Biochemist: A phenylalanine on one of the target's loops has a binder helix lying across it. The target is proteasome assembly chaperone 3 from Diptera, and the binder is a 70-residue miniprotein.

The target sequence is MYNIRVLKMKDSVLLYIGQDKAESFDEMAVAMPNANNASEVIGTTIIGPPDGSGAQDLAQRLAKKLKKQVYLSLGSSVPNDRIVRPSIEKKIFDDIKNNIECF

The starting binder is MTIKELLKKLLKAAEEGEPIEYSEEEVEEMTDSMVEEVRKQTGKEVPRELLKNLVTEFKNVGAFRFTIFN

Predicted starting complex, target first:
């Protein structure tokens, strides 16, 4: 069982995805809309492996969807496979769609 | 304080509804420490304000949790 934990801030949002019993804060990426081209987002890894879990890519997609700066931390228990990871990501975007006020 | 330790503290405080307050001096020291941590771990120079915002914007936090089943 995974949880999405959201900290909504003034002009940004922080998301942590992971399991409560296996918390891991070894990875974080940040992304934001590009001020010079509003249709683009830029992102970088702040902590963790550069070839990592795909946190930077996911952060960029979230920043584009939310039109705001996003800090994303994926717990080490969150898989990066072609089956489980896409379902986790779908749930994140579904929660944004249905609960936009929380983001 | 490391970024890992900060994340853990912020998430716990938000879940418990407990305010965290840092003095202006503490904010600057924590931010300097985080900039150095990012440089050491990634070799990158991340804009200082990016890291400072994690500490300074916490006071306006709404905290939410969503469960992913299966």
């Amino acid at each position: 069982m995974y949880n999405i934990r959201v900290l909504k801030m003034k002009d940004s949002v922080l998301l942590y995805i992971g399991q409560d019993k296996a918390e891991s804060f070894d990875e974080m990426a940040v992304a934001m809309p590009n001020a010079n081209n509003a249709s683009e987002v830029i992102g970088t890894t702040i902590i963790g492996p550069p070839d990592g879990s795909g946190a930077q890519d996911l952060a960029q997609r979230l920043a584009k969807k939310l039109k705001k700066q996003v800090y994303l931390s994926l717990g080490s228990s969150v898989p990066n496979d072609r089956i489980v990871r896409p379902s986790i990501e779908k749930k994140i975007f579904d929660d944004i769609k249905n609960n936009i006020e929380c983001f | 304080m490391t970024i890992k330790e900060l994340l853990k503290k912020l998430l716990k405080a938000a879940e418990e509804g407990e305010p965290i307050e840092y003095s202006e001096e503490e904010v600057e020291e924590m931010t300097d420490s985080m900039v150095e941590e990012v440089r050491k771990q990634t070799g990158k120079e991340v804009p200082r304000e990016l890291l400072k915002n994690l500490v300074t914007e916490f006071k306006n936090v709404g905290a939410f949790r969503f469960t992913i089943f299966n």

How do they fit together?

Structural biologist: Every structure and outcome here is computed, and none has been measured. The binder's first helix covers that residue, Phe25. Its second and third helices lie near the target's Ile46 and Tyr71, and its C-terminal strand pairs with the target's N-terminal strand.

Biochemist: The first design puts glutamine in place of Leu54, which packs on the target's Tyr71, and leucine in place of Phe66, which lies among the target's Ile4, Val6 and Phe103. What happens?

Structural biologist: It is predicted to bind far more weakly than the start, with no reliable placement on the target. Both edits plausibly cost hydrophobic packing, but their effects can't be separated.

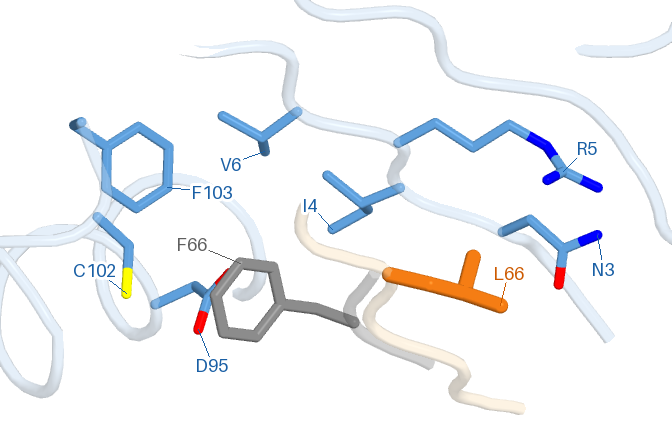
Leucine in place of Phe66 near the target's Ile4, Val6 and Phe103, with the old side chain gray, the new one orange and target residues blue. Here and below, any dashes link polar atoms that lie close in one sampled model; only those that persist from model to model count as bonds in the text.

Biochemist: What about aspartate in place of Leu11, which touches the target's Arg5, Tyr16 and Phe25, plus serine in place of Phe69, which rests on its Met1?

Structural biologist: That scores far below the start, and the binder again finds no convincing position. Burying a carboxylate against aromatic rings is probably costly, though losing the Phe69 ring may matter too.

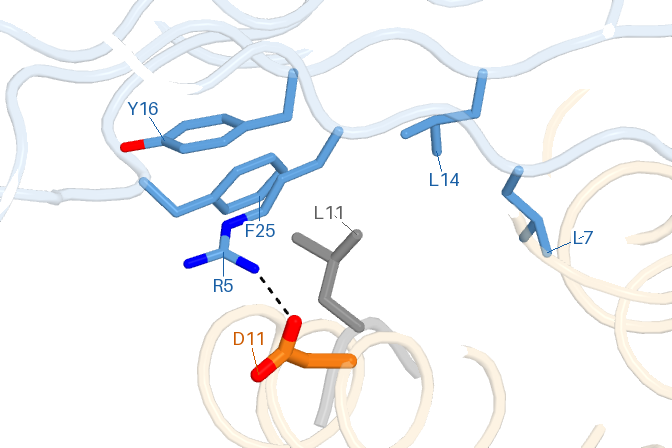
Aspartate in place of Leu11, with the target's Arg5, Tyr16 and Phe25.

Biochemist: Next is asparagine in place of Ile3, which packs on the target's Ile47, and aspartate in place of Asn60, which grazes its residues 8 to 10.

Structural biologist: It comes out behind in the prediction. Both new residues keep those neighbors, but the binder's Arg65 loses its salt bridge to the target's Asp20. Asparagine may simply be a poorer partner for isoleucine.

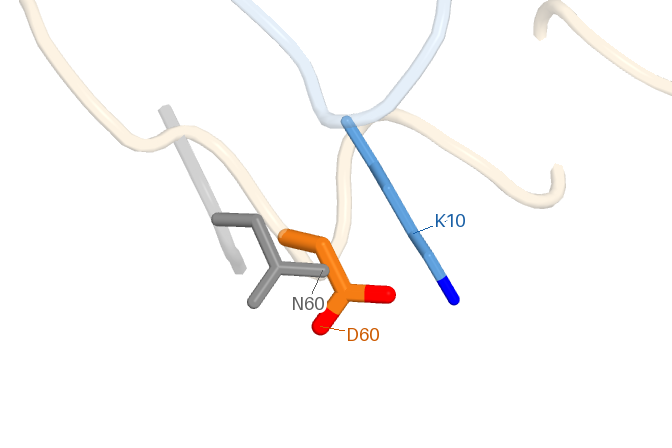
Aspartate in place of Asn60, beside the target's Lys10.

Biochemist: And glutamate in place of Leu11, at that same aromatic patch, with arginine in place of Lys44, which hydrogen-bonds to the target's Thr44?

Structural biologist: Predicted binding is much weaker, and the arrangement is too uncertain to read contacts from. Both designs with an acid at position 11 fare badly, suggesting a need for a nonpolar residue, although each carries another edit.

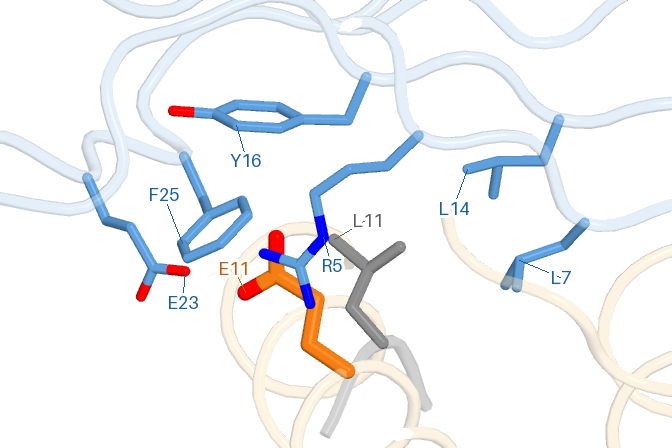
Glutamate in place of Leu11, laid onto the earlier pose near the target's Arg5, Tyr16 and Phe25.

Biochemist: How about valine in place of Gln41, which only brushes the target's Ile47 and Gly48?

Structural biologist: It scores below the start. Valine makes no lasting contact, and the binder's Thr67 loses a hydrogen bond with the target's Lys91. Perhaps glutamine's reach is useful.

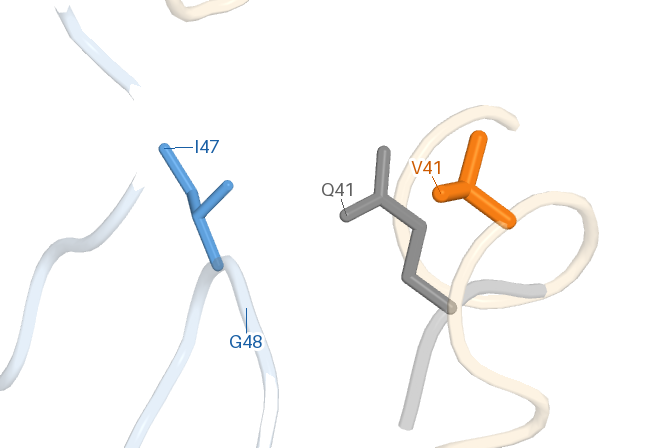
Valine in place of Gln41, near the target's Ile47 and Gly48.

Biochemist: Suppose it's asparagine in place of Gln41, with phenylalanine in place of Val61, which skims the target's Lys8 and Met9.

Structural biologist: The design is predicted to bind more weakly. Neither new residue holds onto the target, and the binder shifts, losing strand pairing with the target's Val6 and Lys8. The bulky ring may disturb the turn into the strand, but position 41 is also shortened again.

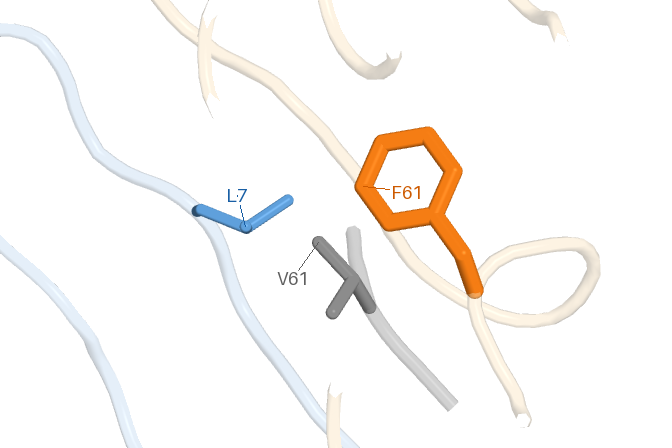
Phenylalanine in place of Val61 near the target's Leu7, with the old binder laid onto the new pose.

Biochemist: Now take threonine in place of Ala14, which is just within reach of the target's Leu7, and phenylalanine in place of Lys44, the partner of its Thr44.

Structural biologist: This falls behind the start in the prediction. Threonine does pack on the target's Leu7, but phenylalanine finds no steady partner. Losing lysine's hydrogen bond may outweigh the added packing.

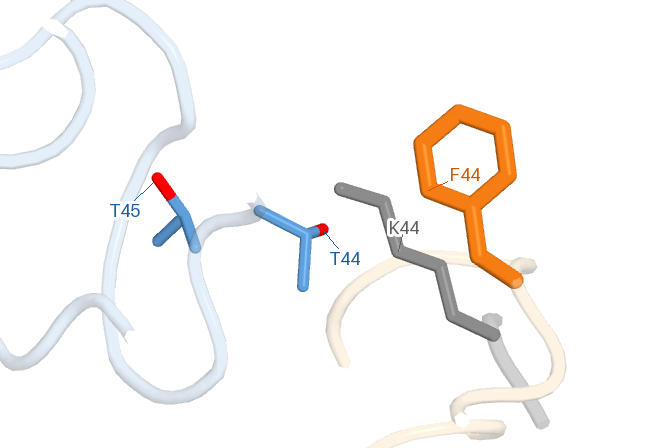
Phenylalanine in place of Lys44, near the target's Thr44 and Thr45.

Biochemist: The binder's Glu57 touches the target's Met9 and Ser12 and sits near its Asp11. Phe64 pairs with the target's Val6 and packs on its Cys102. What about arginine in place of Glu57 and tyrosine in place of Phe64?

Structural biologist: That is predicted to bind more tightly and becomes the best design so far, so both edits carry forward. Arg57 hydrogen-bonds with the target's Ser12 and the backbone of Lys10 and Asp11, while Tyr64 keeps the old contacts. Relief of repulsion between acids is a likely contribution, though neither edit appears alone.

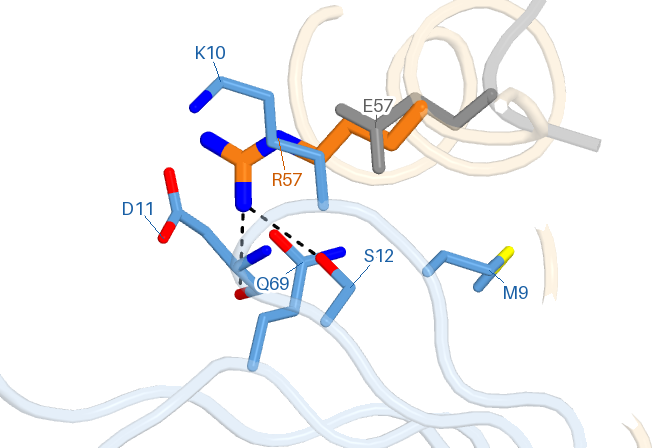
Arginine in place of Glu57, with the target's Lys10, Asp11 and Ser12.

Biochemist: Then valine in place of Thr42, which lightly meets the target's Thr45, Ile46 and Gly48?

Structural biologist: It scores above the best design so far and is kept. Val42 packs on the target's Thr45 and Ile46. Exchanging a hydroxyl for a methyl preserves the shape and probably suits this nonpolar surface, even though the binder's Lys44 and Arg57 lose hydrogen bonds.

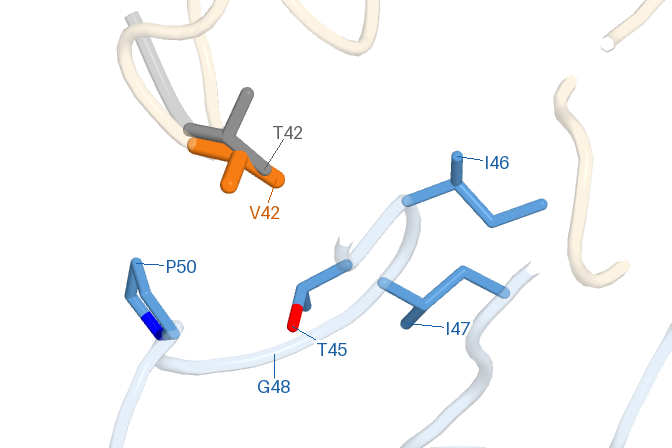
Valine in place of Thr42, among the target's Thr45, Ile46, Ile47 and Pro50.

Biochemist: In that model, Arg57 has no persistent target contact. What does lysine in place of Arg57 do?

Structural biologist: It comes out behind in the prediction. Lysine has no stable partner either, so the contacts offer little explanation. Positive charge alone seems insufficient.

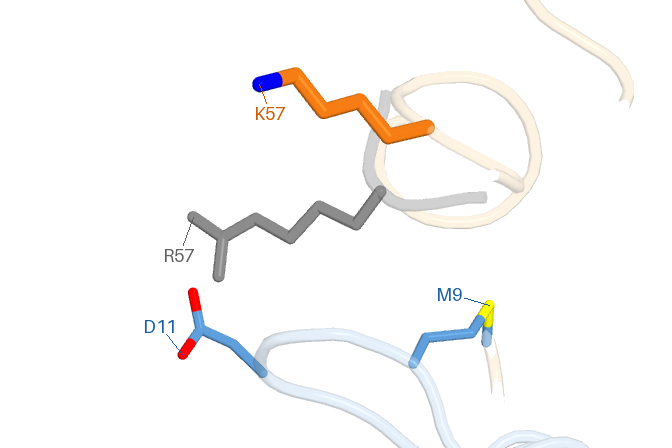
Lysine in place of Arg57, near the target's Met9 and Asp11.

Biochemist: And glutamate in place of Gly62, whose backbone pairs with the target's Lys8?

Structural biologist: It scores about level with the best design so far and isn't adopted. The pairing survives, presumably because it doesn't depend on a side chain.

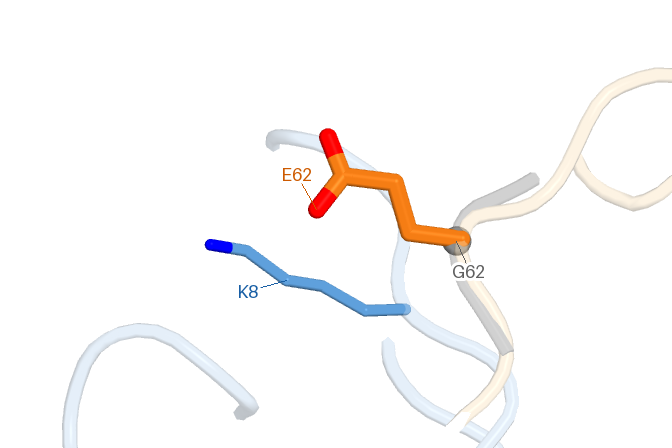
Glutamate in place of Gly62, beside the target's Lys8.

Biochemist: What about glutamate in place of Lys8 on the binder, which lies against the target's Phe25?

Structural biologist: That is predicted to bind far more weakly. Glutamate still touches the ring, though the binder's Lys44, Leu50 and Asn53 lose contacts elsewhere. The target's Phe25 is flanked in sequence by Glu23, Asp26 and Glu27, so I suspect charge repulsion.

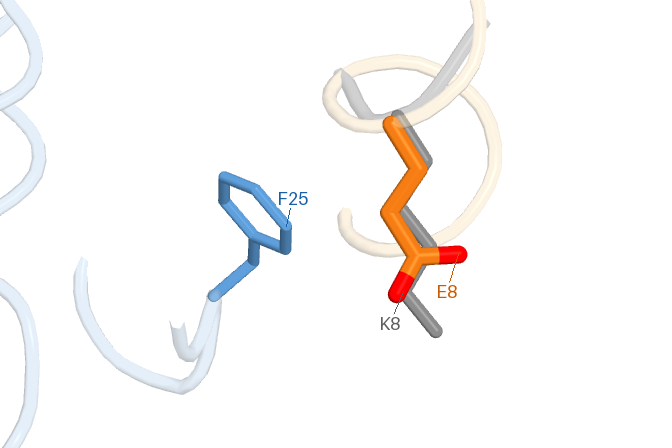
Glutamate in place of the binder's Lys8, against the target's Phe25.

Biochemist: Next come tyrosine in place of Ala63, which hardly reaches the target's Val6 and Leu7, and tyrosine in place of Phe66, which packs around its Ile4 and Asp95.

Structural biologist: The design comes out ahead in the prediction, and both edits join the best design so far. Tyr63 packs on the target's Leu7 and hydrogen-bonds to its Arg5. Tyr66 has fewer packing partners than before, but stays on Ile4 and hydrogen-bonds to Asp95. Either ring may help by combining packing with a polar contact.

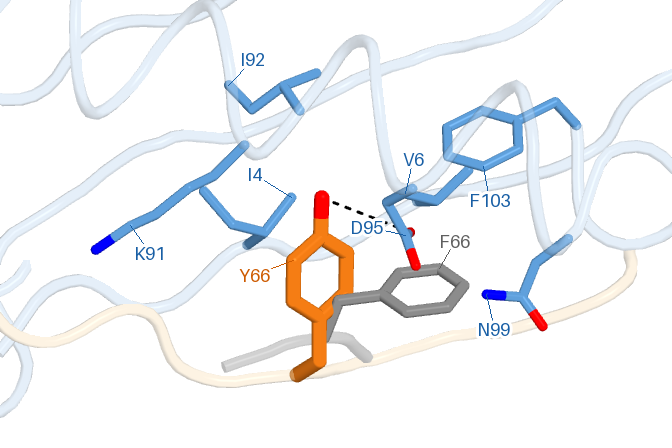
Tyrosine in place of Phe66, with the target's Ile4, Val6 and Asp95.

Biochemist: How about alanine in place of Lys4, which rests on the target's Phe25, and phenylalanine in place of Thr67, which touches its Met1 and hydrogen-bonds to its Asn3?

Structural biologist: It scores below the best design so far. Alanine scarcely reaches Phe25, and Phe67 lies on the target's Met1, Asn3 and Asp20 without the hydrogen bond. Either loss could be responsible.

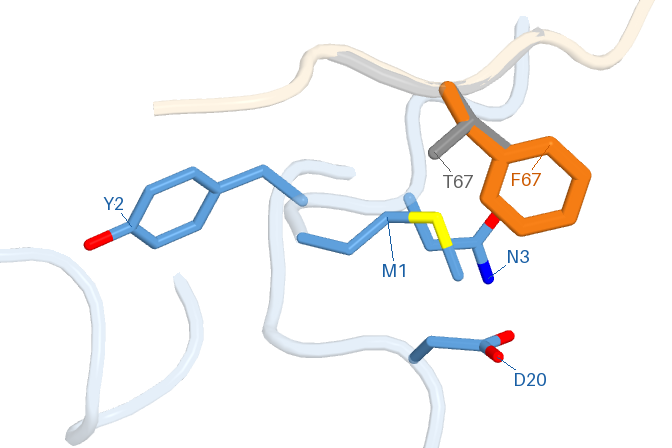
Phenylalanine in place of Thr67, near the target's Met1, Asn3 and Asp20.

Biochemist: Consider methionine in place of Val46, which contacts the target's Thr44, and arginine in place of Ile68, which pairs with its Tyr2 and packs on its Ile4 and Lys91.

Structural biologist: This lands far behind in the prediction. Met46 adds contact with the target's Ile46, while Arg68 turns to its Met1 and forms a salt bridge with Asp20. That probably can't repay the lost strand pairing and packing at position 68.

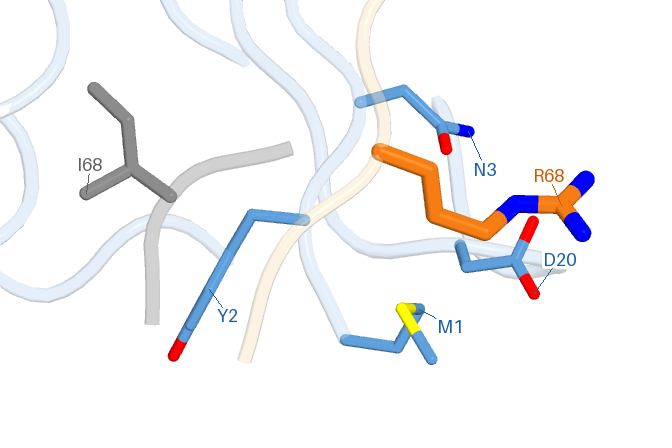
Arginine in place of Ile68 near the target's Met1, Tyr2 and Asp20, with the old binder laid onto the new pose.

Biochemist: What about threonine in place of Val42, now nestled against the target's residues 45 to 47 and Pro50, with valine in place of Tyr66, which holds its Ile4 and Asp95?

Structural biologist: Predicted binding is much weaker. Thr42 makes only glancing contact, and Val66 keeps Ile4 but loses Asp95. The first edit undoes a known gain in the prediction, and the second probably leaves too little side chain to fill the site.

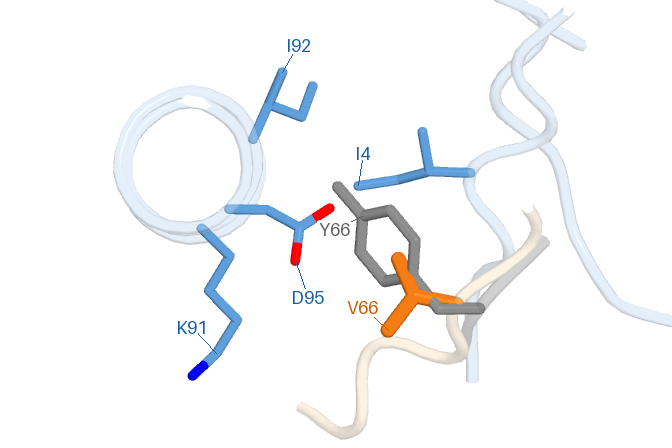
Valine in place of Tyr66, with the target's Ile4, Lys91 and Asp95.

Biochemist: Now tyrosine in place of Lys4, over the target's Phe25, and leucine in place of Arg57, which in the best design so far hydrogen-bonds to the target's residues 10 to 12 and Gln69.

Structural biologist: It scores far below that design. Tyr4 still covers Phe25, and Leu57 packs on the target's Met9 and Leu14, but the hydrogen bonds are gone. Their loss may be the cause, as may removing a positive charge near the acidic Phe25 loop.

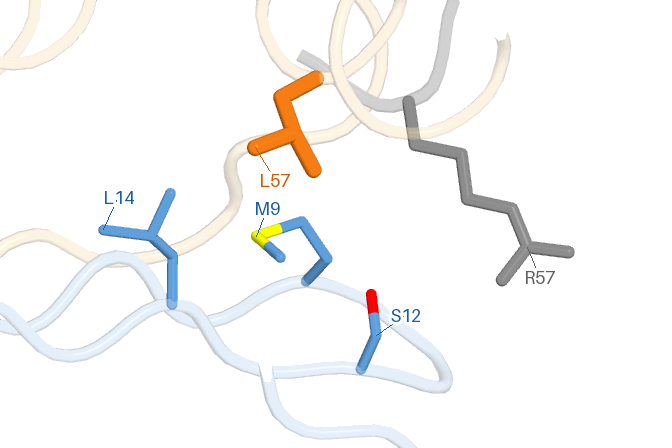
Leucine in place of Arg57 near the target's Met9, Ser12 and Leu14, with the old binder laid onto the new pose.

Biochemist: And isoleucine in place of Leu51, which packs on the target's Ile46, with histidine in place of Asn53, which hydrogen-bonds to its Gln69?

Structural biologist: The pair is predicted to bind far more weakly. Ile51 nearly loses Ile46, and His53 switches to the target's Ser12 and Tyr71. The binder's Glu15 also loses its salt bridge to the target's Arg5, so the altered shapes may unsettle the wider fit.

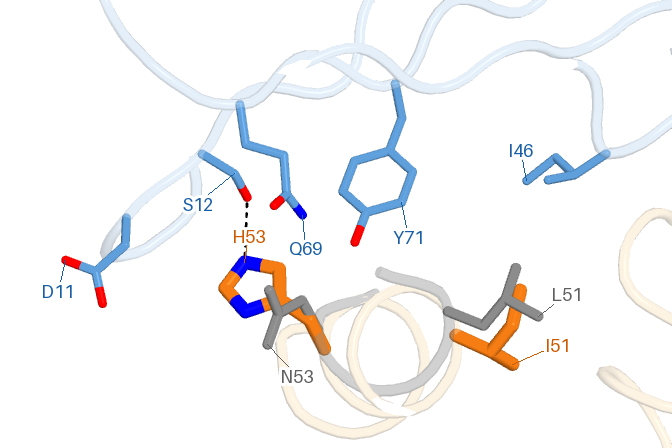
Histidine in place of Asn53 and isoleucine in place of Leu51, with the target's Ser12, Ile46, Gln69 and Tyr71.

Biochemist: Tyr64 now packs on the target's Val6, Cys102 and Phe103 and hydrogen-bonds to its Asp95. Phe69 touches the target's Met1 and has a backbone hydrogen bond with its Lys91. What about phenylalanine in place of Tyr64 and tryptophan in place of Phe69?

Structural biologist: That comes out behind in the prediction. Phe64 keeps the nonpolar contacts but loses Asp95, and Trp69 keeps Met1 but loses Lys91. Either missing hydrogen bond could account for it.

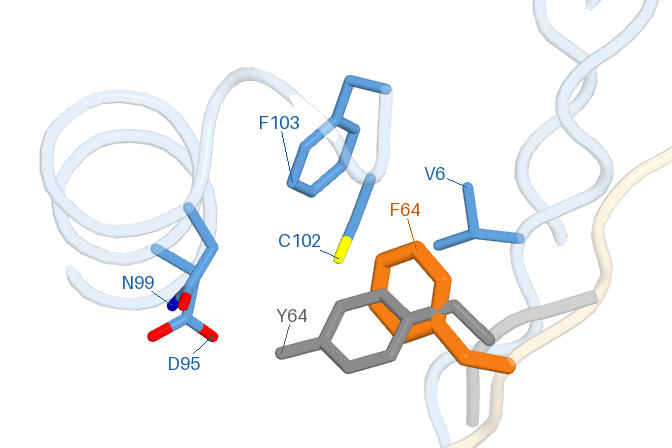
Phenylalanine in place of Tyr64, with the target's Val6, Asp95, Cys102 and Phe103.

Biochemist: Which design is best overall?

Structural biologist: The one carrying Val42, Arg57, Tyr63, Tyr64 and Tyr66. It is predicted to bind far more tightly than the start, with a confidently modelled interface.

Its sequence is MTIKELLKKLLKAAEEGEPIEYSEEEVEEMTDSMVEEVRKQVGKEVPRELLKNLVTRFKNVGYYRYTIFN

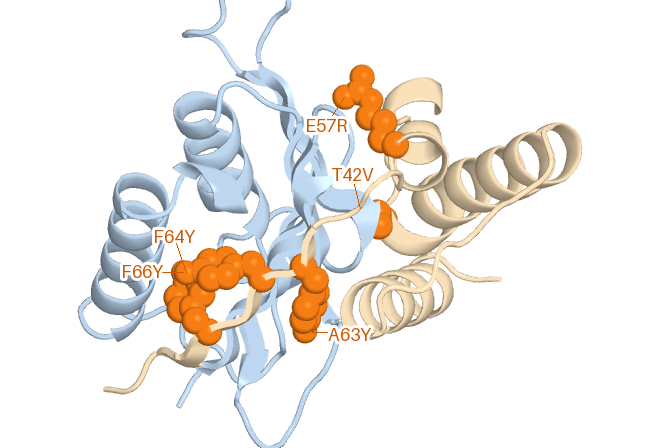
The final complex, with the target pale blue, the binder pale orange and side chains that differ from the start as orange spheres.

Biochemist: So what does this target want from a binder?

Structural biologist: The predictions favor a strand whose positions 62, 64, 66 and 68 pair with the target's Lys8, Val6, Ile4 and Tyr2. Tyrosines suit 64 and 66, where they pack and hydrogen-bond to the target's Asp95, and 63, beside its Arg5 and Leu7. Position 68 appears to need a hydrophobic side chain.

Around the target's Phe25, they favor leucine at binder position 11 and lysines at 4 and 8. The target's Ile46 is well served by the binder's Val42 and Leu51, and its Tyr71 by Leu54. Polar contacts come from the binder's Asn53 and Arg57, and the longer Gln41 fares better than its replacements.

They disfavor acids at 8 and 11, smaller aliphatic residues at 66, lysine or leucine at 57, and edits that disrupt the strand pairing. The evidence is clearest for Lys8, Gln41, Val42 and Arg57, each examined through a single edit, while the rest depends on paired edits and modelled contacts.